# Swap by swap: a minibinder for a PIN family protein

The target is a putative toxin-antitoxin system toxin component of the PIN family, from Bacteroidota.

Target sequence: MNPKKIILDTNLWISFLISEKFNQIDRLIENKEIIIVFSEELIEEFIDVVNRPKLKKYFSKKDIERVLECLDEFALLVEVKSNVKICRDKKDNFLLNLSIDSEADFLLTGDKDLLVLEKIKSTKIVTFSHFITSLA

Starting binder sequence: QSRESGGEFFNRLARQFARRASPDEIRDILLDIFEDPSFDPDLAEDIARKYPYALRDDAGRAARLIERSRQ

In silico complex, binder last:
């Protein structure tokens, strides 16, 4: 069975921590229909965001360590070596390069500068809601 | 402890946040979400619907940001 490789931007991960939206994909992960793609840079960004004052007091150091353990269990960690510069924003280009190097099937984002591209190589660029609806 | 699946763990953290966060703190986070153009507008709207009490004083701003992000 070949799971679909999915890239989730950091904002989606934050939304999972403040809402129960992760339940929409947890069965897909358990059934090996999807696998989450991460990179060291995305992990670092996630840690930075959850340590911001708005969020820090709700998530203990132990909670964050457990999150990282979960990512190690269901995520594919990819080293980014590509360096395409299609977008003005460096963060957007990073996600495109991760898509290329991971051979991801989908990049899930709300960023209109990425969505307008529709795809990069074999990676389709769609919103989380569009992705979930398309599985129905 | 290790019996909890990753998905169950993430949902437990979300429930923990919902129980502990003050309306003011939730409002600040939600407004950041709506001002960040990289958030999925449908997902942002769904999250805002979960916490309507936190947006009471800024409902017009939140509504305008949701509408702009959808267009």
């Amino acid at each position: 069975m070949n799971p679909k490789k999915i890239i989730l931007d950091t904002n989606l991960w934050i939304s999972f921590l403040i809402s129960e939206k992760f339940n929409q994909i947890d069965r897909l992960i358990e059934n090996k229909e999807i696998i989450i793609v991460f990179s060291e840079e995305l992990i670092e960004e996630f840690i930075d965001v959850v340590n911001r004052p708005k969020l820090k007091k709700y998530f203990s150091k132990k909670d964050i360590e457990r999150v990282l353990e979960c990512l190690d269990e269901f995520a594919l960690l990819v080293e980014v070596k590509s360096n395409v510069k299609i977008c003005r924003d460096k963060k957007d280009n990073f996600l495109l390069n991760l898509s290329i190097d991971s051979e991801a099937d989908f990049l899930l984002t709300g960023d209109k500068d990425l969505l307008v591209l529709e795809k990069i190589k074999s990676t389709k660029i769609v919103t989380f809601s569009h992705f979930i609806t398309s599985l129905a | 402890q290790s019996r909890e699946s990753g998905g169950e763990f993430f949902n437990r953290l979300a429930r923990q946040f919902a129980r502990r966060a003050s309306p003011d703190e939730i409002r600040d986070i939600l407004l950041d979400i709506f001002e960040d153009p990289s958030f999925d507008p449908d997902l942002a709207e769904d999250i805002a619907r979960k916490y309507p009490y936190a947006l009471r004083d800024d409902a017009g701003r939140a509504a305008r940001l949701i509408e702009r992000s959808r267009q």

Every structure and outcome here is a computed prediction, with no binding measurements behind it.

## 1. Phe9 to Leu and Leu13 to Glu

Problem: In the binder's first helix, Phe9 rests against target Asp63, Arg66 and Val67, and Leu13 against target Phe59 and Asp63. What follows from swapping Phe9 to Leu and Leu13 to Glu?

Solution: The pair is predicted to destabilize the complex severely, so the starting design remains the parent sequence. The variant has no reliable docked position. A smaller hydrophobic side chain and a new acid beside target Asp63 could both hurt, but their effects cannot be separated.

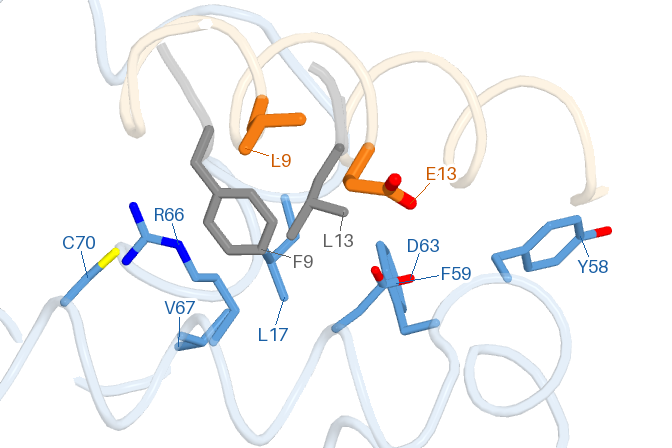
Phe9 to Leu and Leu13 to Glu, overlaid on the parent's pose near target Phe59, Asp63, Arg66 and Val67, with old side chains gray, new ones orange and target residues blue. Only one of the repeated predictions is pictured each time, with dashes for its possible hydrogen bonds; the discussion ignores those that don't recur across predictions.

## 2. Ala14 to Gly

Problem: Binder Ala14, also in the first helix, touches target Ser19 and Glu20. How does Ala14 to Gly fare?

Solution: This swap is predicted to diminish binding and is dropped. No clear binding mode emerges. Glycine probably costs both the methyl group's contact and some helix stability.

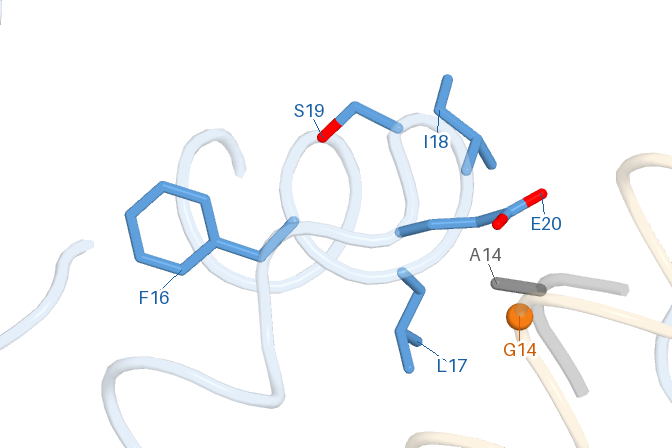
Ala14 to Gly, with target Ile18, Ser19 and Glu20.

## 3. Asp40 to Pro and Leu43 to Asp

Problem: Binder loop residue Asp40 lies against target Thr127 and hydrogen-bonds to the backbone of Phe128 and Ser129. Leu43, in the binder's third helix, meets target Ser15 and Lys21. What do Asp40 to Pro and Leu43 to Asp do together?

Solution: They are predicted to destabilize the complex, and the parent sequence stays. The variant's placement is uncertain. Proline cannot reproduce those hydrogen bonds, and aspartate lacks leucine's nonpolar surface, so either swap may be responsible.

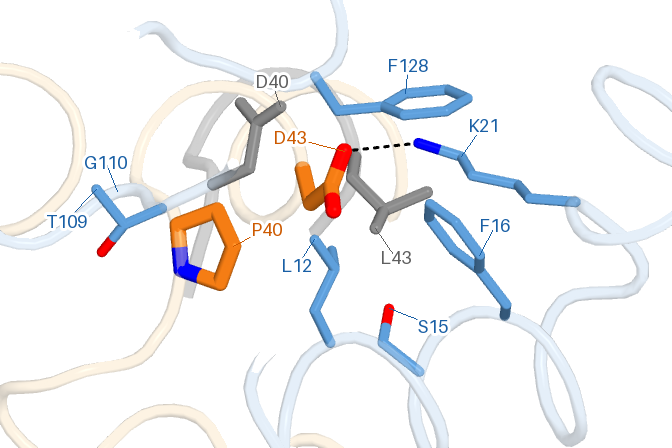
Asp40 to Pro and Leu43 to Asp, with target Ser15, Lys21 and Phe128.

## 4. Glu4 to Gln

Problem: Glu4, in a loop near the binder's N-terminus, uses its backbone to hydrogen-bond with target Arg66. What is the effect of Glu4 to Gln?

Solution: Predicted binding diminishes sharply, and the swap is discarded. The variant cannot be placed with confidence. A backbone bond does not explain this, since glutamine could make it too; lost long-range attraction to target Arg66 is one possibility.

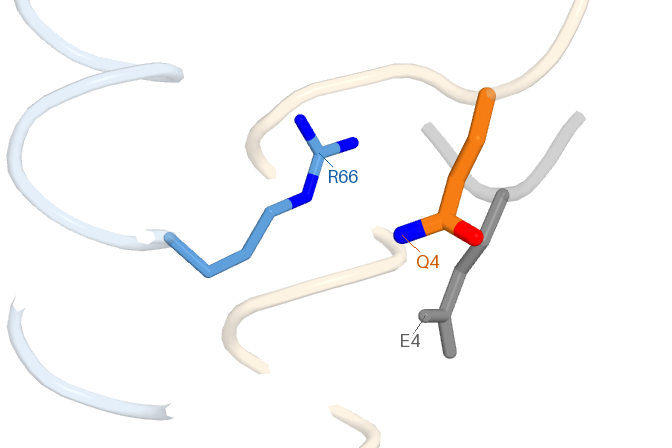
Glu4 to Gln, with target Arg66.

## 5. Ser38 to Asn

Problem: Binder loop residue Ser38 hydrogen-bonds to target Asn11, pairs backbone to backbone with target Gly110 and Asp111, and leans on the latter. What happens with Ser38 to Asn?

Solution: Predicted binding is essentially unchanged, so the parent sequence stands. Asn38 keeps the bond to target Gly110 and still touches Asp111, but loses the other hydrogen bonds. Binder Leu43 also leaves target Ser15, and binder Ser69 loses its bond to target Lys112. These contacts seem dispensable here.

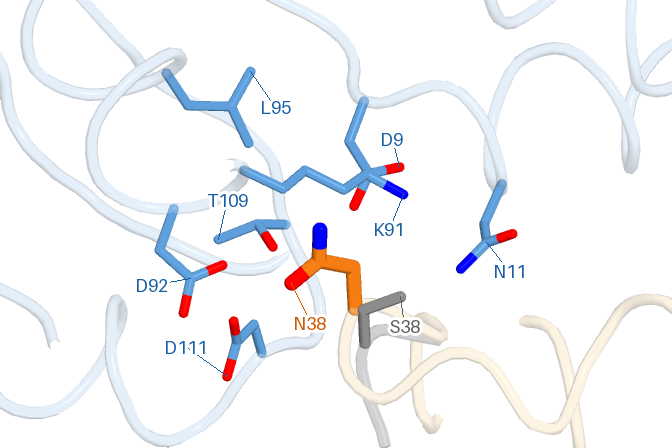
Ser38 to Asn, with target Asn11 and Asp111.

## 6. Ile29 to Val

Problem: Ile29, in the binder's second helix, sits against target Lys54 and Leu55. What does Ile29 to Val change?

Solution: The swap is predicted to stabilize the complex, and this variant becomes the parent sequence. Val29 keeps both neighbors, while contacts appear elsewhere: binder Phe9 with target Cys70, binder Asn11 with target Glu20, and binder Ile33 with target Ile14. Removing one carbon may let the binder settle more snugly.

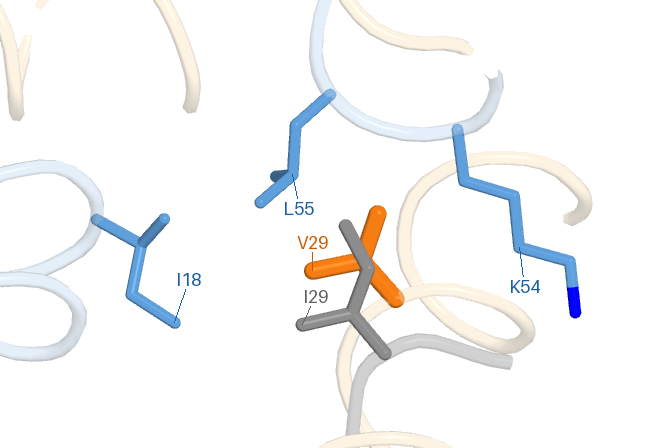
Ile29 to Val, with target Ile18, Lys54 and Leu55.

## 7. Asp40 to Asn

Problem: Binder Asp40 now hydrogen-bonds to the side chain of target Ser129, besides touching Thr127 and bonding to the backbone of Phe128 and Ser129. How does Asp40 to Asn compare?

Solution: A large destabilization of the complex is predicted, so Asp40 stays. No dependable bound arrangement is found. Asparagine has nearly the same shape, which points to the lost charge. Target Phe128 and Ser129 begin a helix, where exposed backbone NH groups typically welcome a carboxylate.

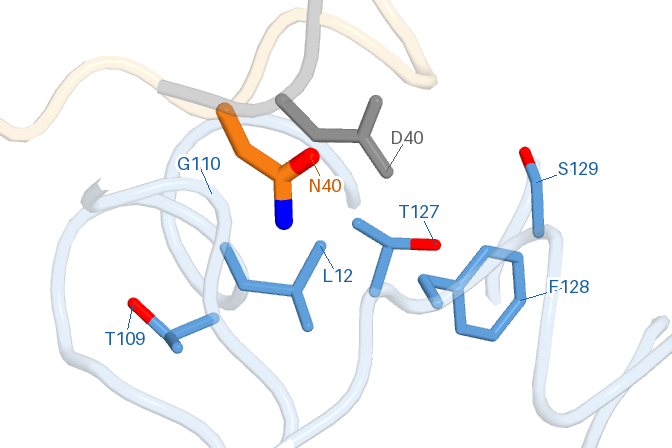
Asp40 to Asn, with target Thr127, Phe128 and Ser129.

## 8. Glu8 to Asn and Ile47 to Thr

Problem: Glu8, in the binder's first helix, only grazes target Asp26, while Ile47, in its third, contacts target Ser15 and Ile18. What comes of Glu8 to Asn with Ile47 to Thr?

Solution: The combination is predicted to diminish binding greatly and is set aside. Its docking is unresolved. Threonine offers target Ile18 less hydrophobic surface, and both new residues are poorer helix formers, but neither swap can be singled out.

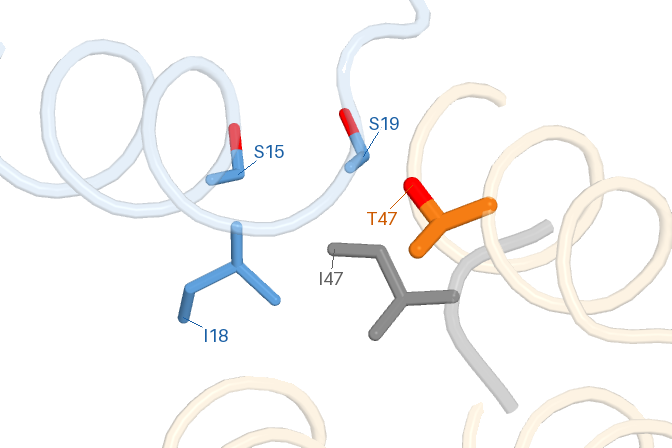
Ile47 to Thr, with target Ser15, Ile18 and Ser19.

## 9. Phe17 to Leu and Ser38 to Lys

Problem: Phe17, in the binder's first helix, nestles among target Ile18, Tyr58 and Phe59. Binder Ser38 bonds to target Asn11, Gly110 and Asp111. How do Phe17 to Leu and Ser38 to Lys play out?

Solution: This variant is predicted to destabilize the complex strongly, leaving the parent sequence in place. It settles into no trustworthy pose. Leucine may underfill the aromatic patch, lysine may crowd the loop, or both.

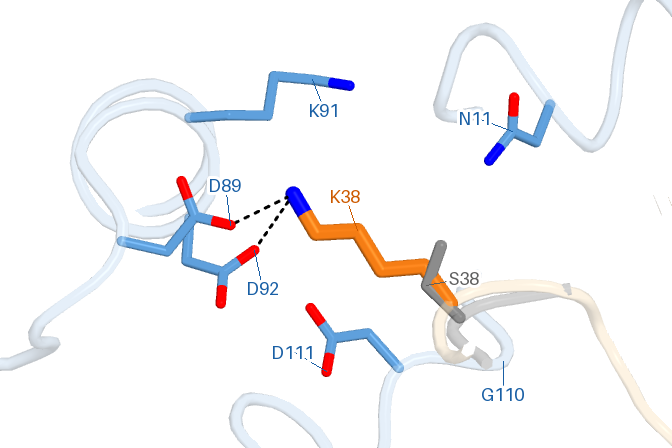
Ser38 to Lys, with target Asn11, Lys91, Gly110 and Asp111.

## 10. Asp40 to Glu

Problem: Binder Asp40 still touches target Thr127 and hydrogen-bonds to Phe128 and Ser129. What about Asp40 to Glu?

Solution: Glutamate is predicted to boost binding and joins Val29 in the parent sequence. It preserves aspartate's interactions and adds packing against target Phe128. Elsewhere, binder Ser38, Asp42 and Ile47 lose contacts with target Gly110, Ser129 and Ile18, respectively. Given the asparagine result, the site seems to want a negative charge, with the longer side chain fitting better.

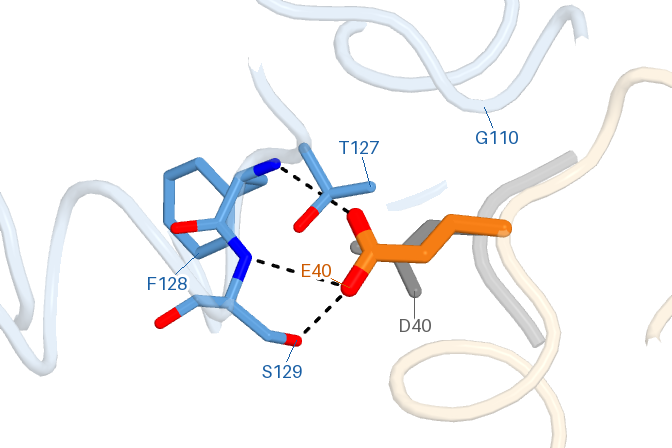
Asp40 to Glu, with target Thr127, Phe128 and Ser129.

## 11. Asp32 to Asn

Problem: Asp32, in the binder's second helix, forms a salt bridge with target Lys54. Where does Asp32 to Asn lead?

Solution: The swap is predicted to diminish binding steeply and is not kept. The bound geometry becomes uncertain. An amide can hydrogen-bond but cannot form an ion pair, so the charge opposite target Lys54 probably matters.

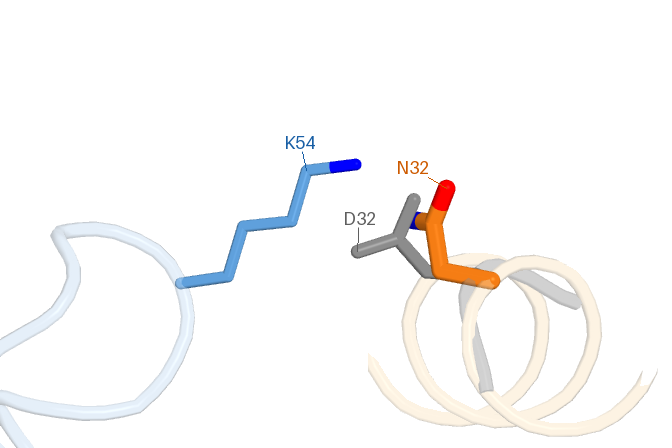
Asp32 to Asn, with target Lys54.

## 12. Ser38 to Thr and Pro52 to Ser

Problem: In the current parent sequence, Ser38 only leans on target Asp111. Pro52, in the binder's third helix, has no lasting contact with the target. What results from Ser38 to Thr and Pro52 to Ser?

Solution: Together they are predicted to stabilize the complex, and both carry forward. Thr38 touches target Asp111 and restores the hydrogen bond to target Asn11. Binder Ile47 regains target Ile18, while binder Phe10 loses target Leu17. Threonine may steady the loop and serine may relax the helix, but neither swap is tested alone.

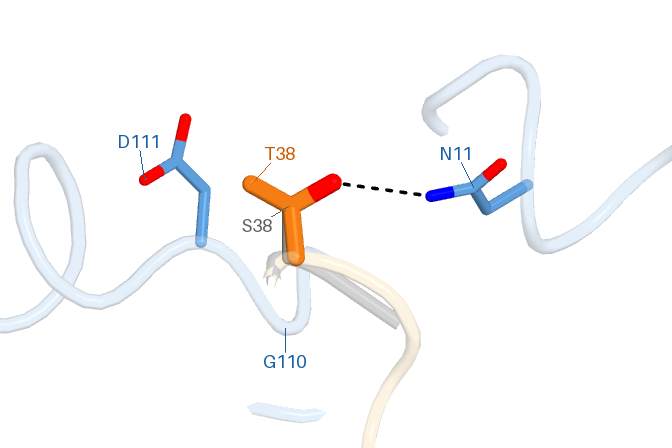
Ser38 to Thr, with target Asn11, Gly110 and Asp111.

## 13. Phe17 to Asp

Problem: Binder Phe17 now lies against target Ile18 and Tyr58. How does the complex respond to Phe17 to Asp?

Solution: It is predicted to be heavily destabilized, so Phe17 remains. The variant finds no convincing position on the target. A short, charged side chain likely leaves a gap and is costly to bury on this nonpolar surface.

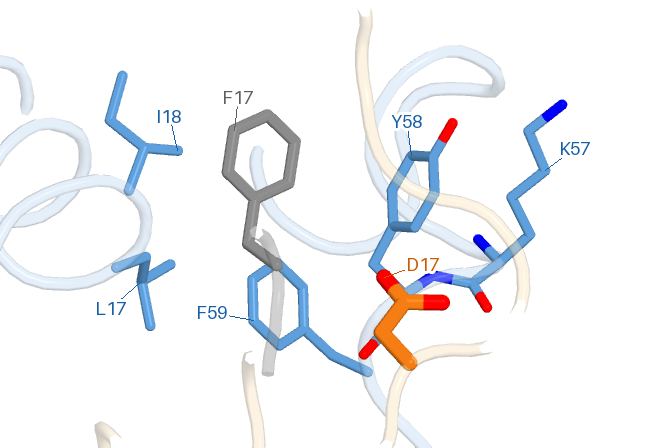
Phe17 to Asp, overlaid on the parent's pose near target Ile18, Tyr58 and Phe59.

## 14. Arg20 to Lys

Problem: Arg20, at the end of the binder's first helix, rests on target Tyr58. What does Arg20 to Lys do?

Solution: Predicted binding holds about level, and the parent sequence keeps arginine. Lys20 also rests on target Tyr58, suggesting that either long, positive side chain can serve.

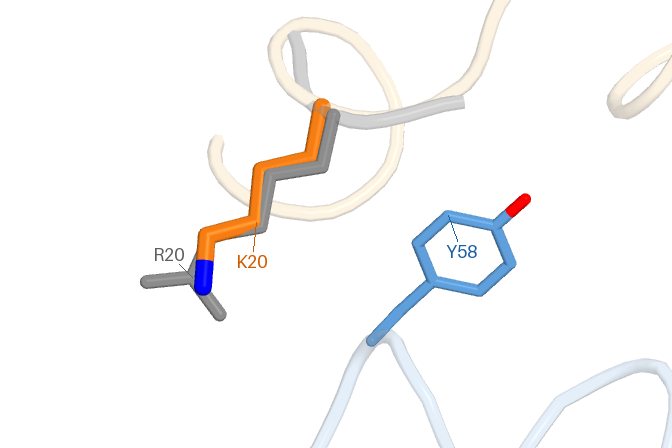
Arg20 to Lys, with target Tyr58.

## 15. Gln16 to Asn

Problem: Gln16, in the binder's first helix, hydrogen-bonds to target Asp63 and the backbone of target Tyr58. How does Gln16 to Asn turn out?

Solution: The predicted stability of the complex is much the same, and the swap is not adopted. Asn16 makes no consistent target contact, and binder Phe9 parts from target Cys70. Glutamine's bonds may add little because water can replace them.

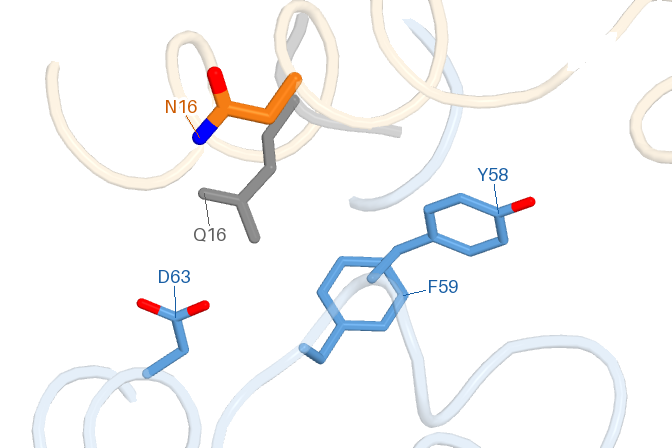
Gln16 to Asn, with target Tyr58, Phe59 and Asp63.

## 16. Ile47 to Leu

Problem: Binder Ile47 contacts target Ser15 and Ile18. What follows from Ile47 to Leu?

Solution: No appreciable change in binding is predicted, so isoleucine stays. Leu47 retains target Ile18 but not Ser15. A similarly sized hydrophobic side chain appears sufficient.

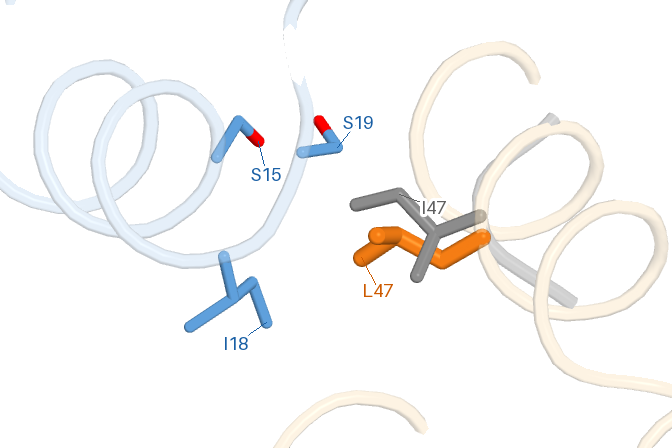
Ile47 to Leu, with target Ser15, Ile18 and Ser19.

## The resulting design

The best design carries Ile29 to Val, Ser38 to Thr, Asp40 to Glu and Pro52 to Ser. Together, these swaps are predicted to boost binding greatly over the start, and the interface is modelled with confidence.

Final binder sequence: QSRESGGEFFNRLARQFARRASPDEIRDVLLDIFEDPTFEPDLAEDIARKYSYALRDDAGRAARLIERSRQ

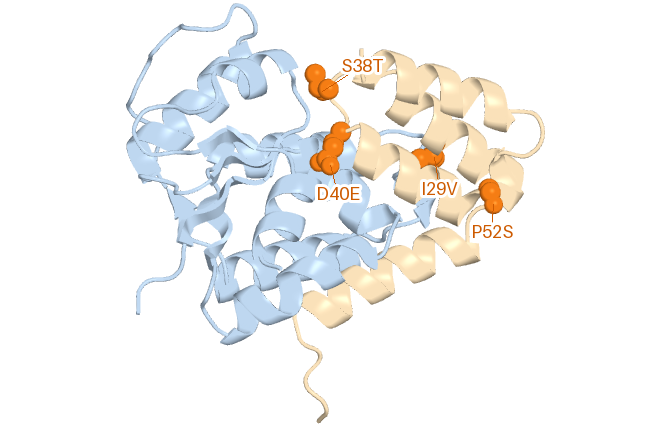
The whole final complex, with the target pale blue, the binder pale orange and the side chains that differ from the start as orange spheres.

## What this target wants from a binder

The predictions favor well-placed acids on the binder: Glu40 at the helix start formed by target Phe128 and Ser129, Asp32 opposite target Lys54, and, for less clear reasons, Glu4 near target Arg66. Avoid neutral amides at all three positions.

They also favor keeping the nonpolar face of the binder's first helix. Phe17 covers target Ile18 and Tyr58, where aspartate is strongly disfavored, and binder position 14 prefers alanine to glycine. Binder Phe9 and Leu13 look worth keeping, although they are only tested together. Binder Phe10 fills a hydrophobic patch around target Trp13, but is never varied.

Elsewhere on the binder, valine is preferred to isoleucine at 29, and either isoleucine or leucine suits 47. Position 38 accepts small polar residues, with threonine favored alongside Ser52. Lys38, Thr47, Leu17, Asn8, Pro40 and Asp43 deserve caution, though each appears only in an unfavorable double swap. Positions 16 and 20 tolerate conservative swaps with little change in predicted binding.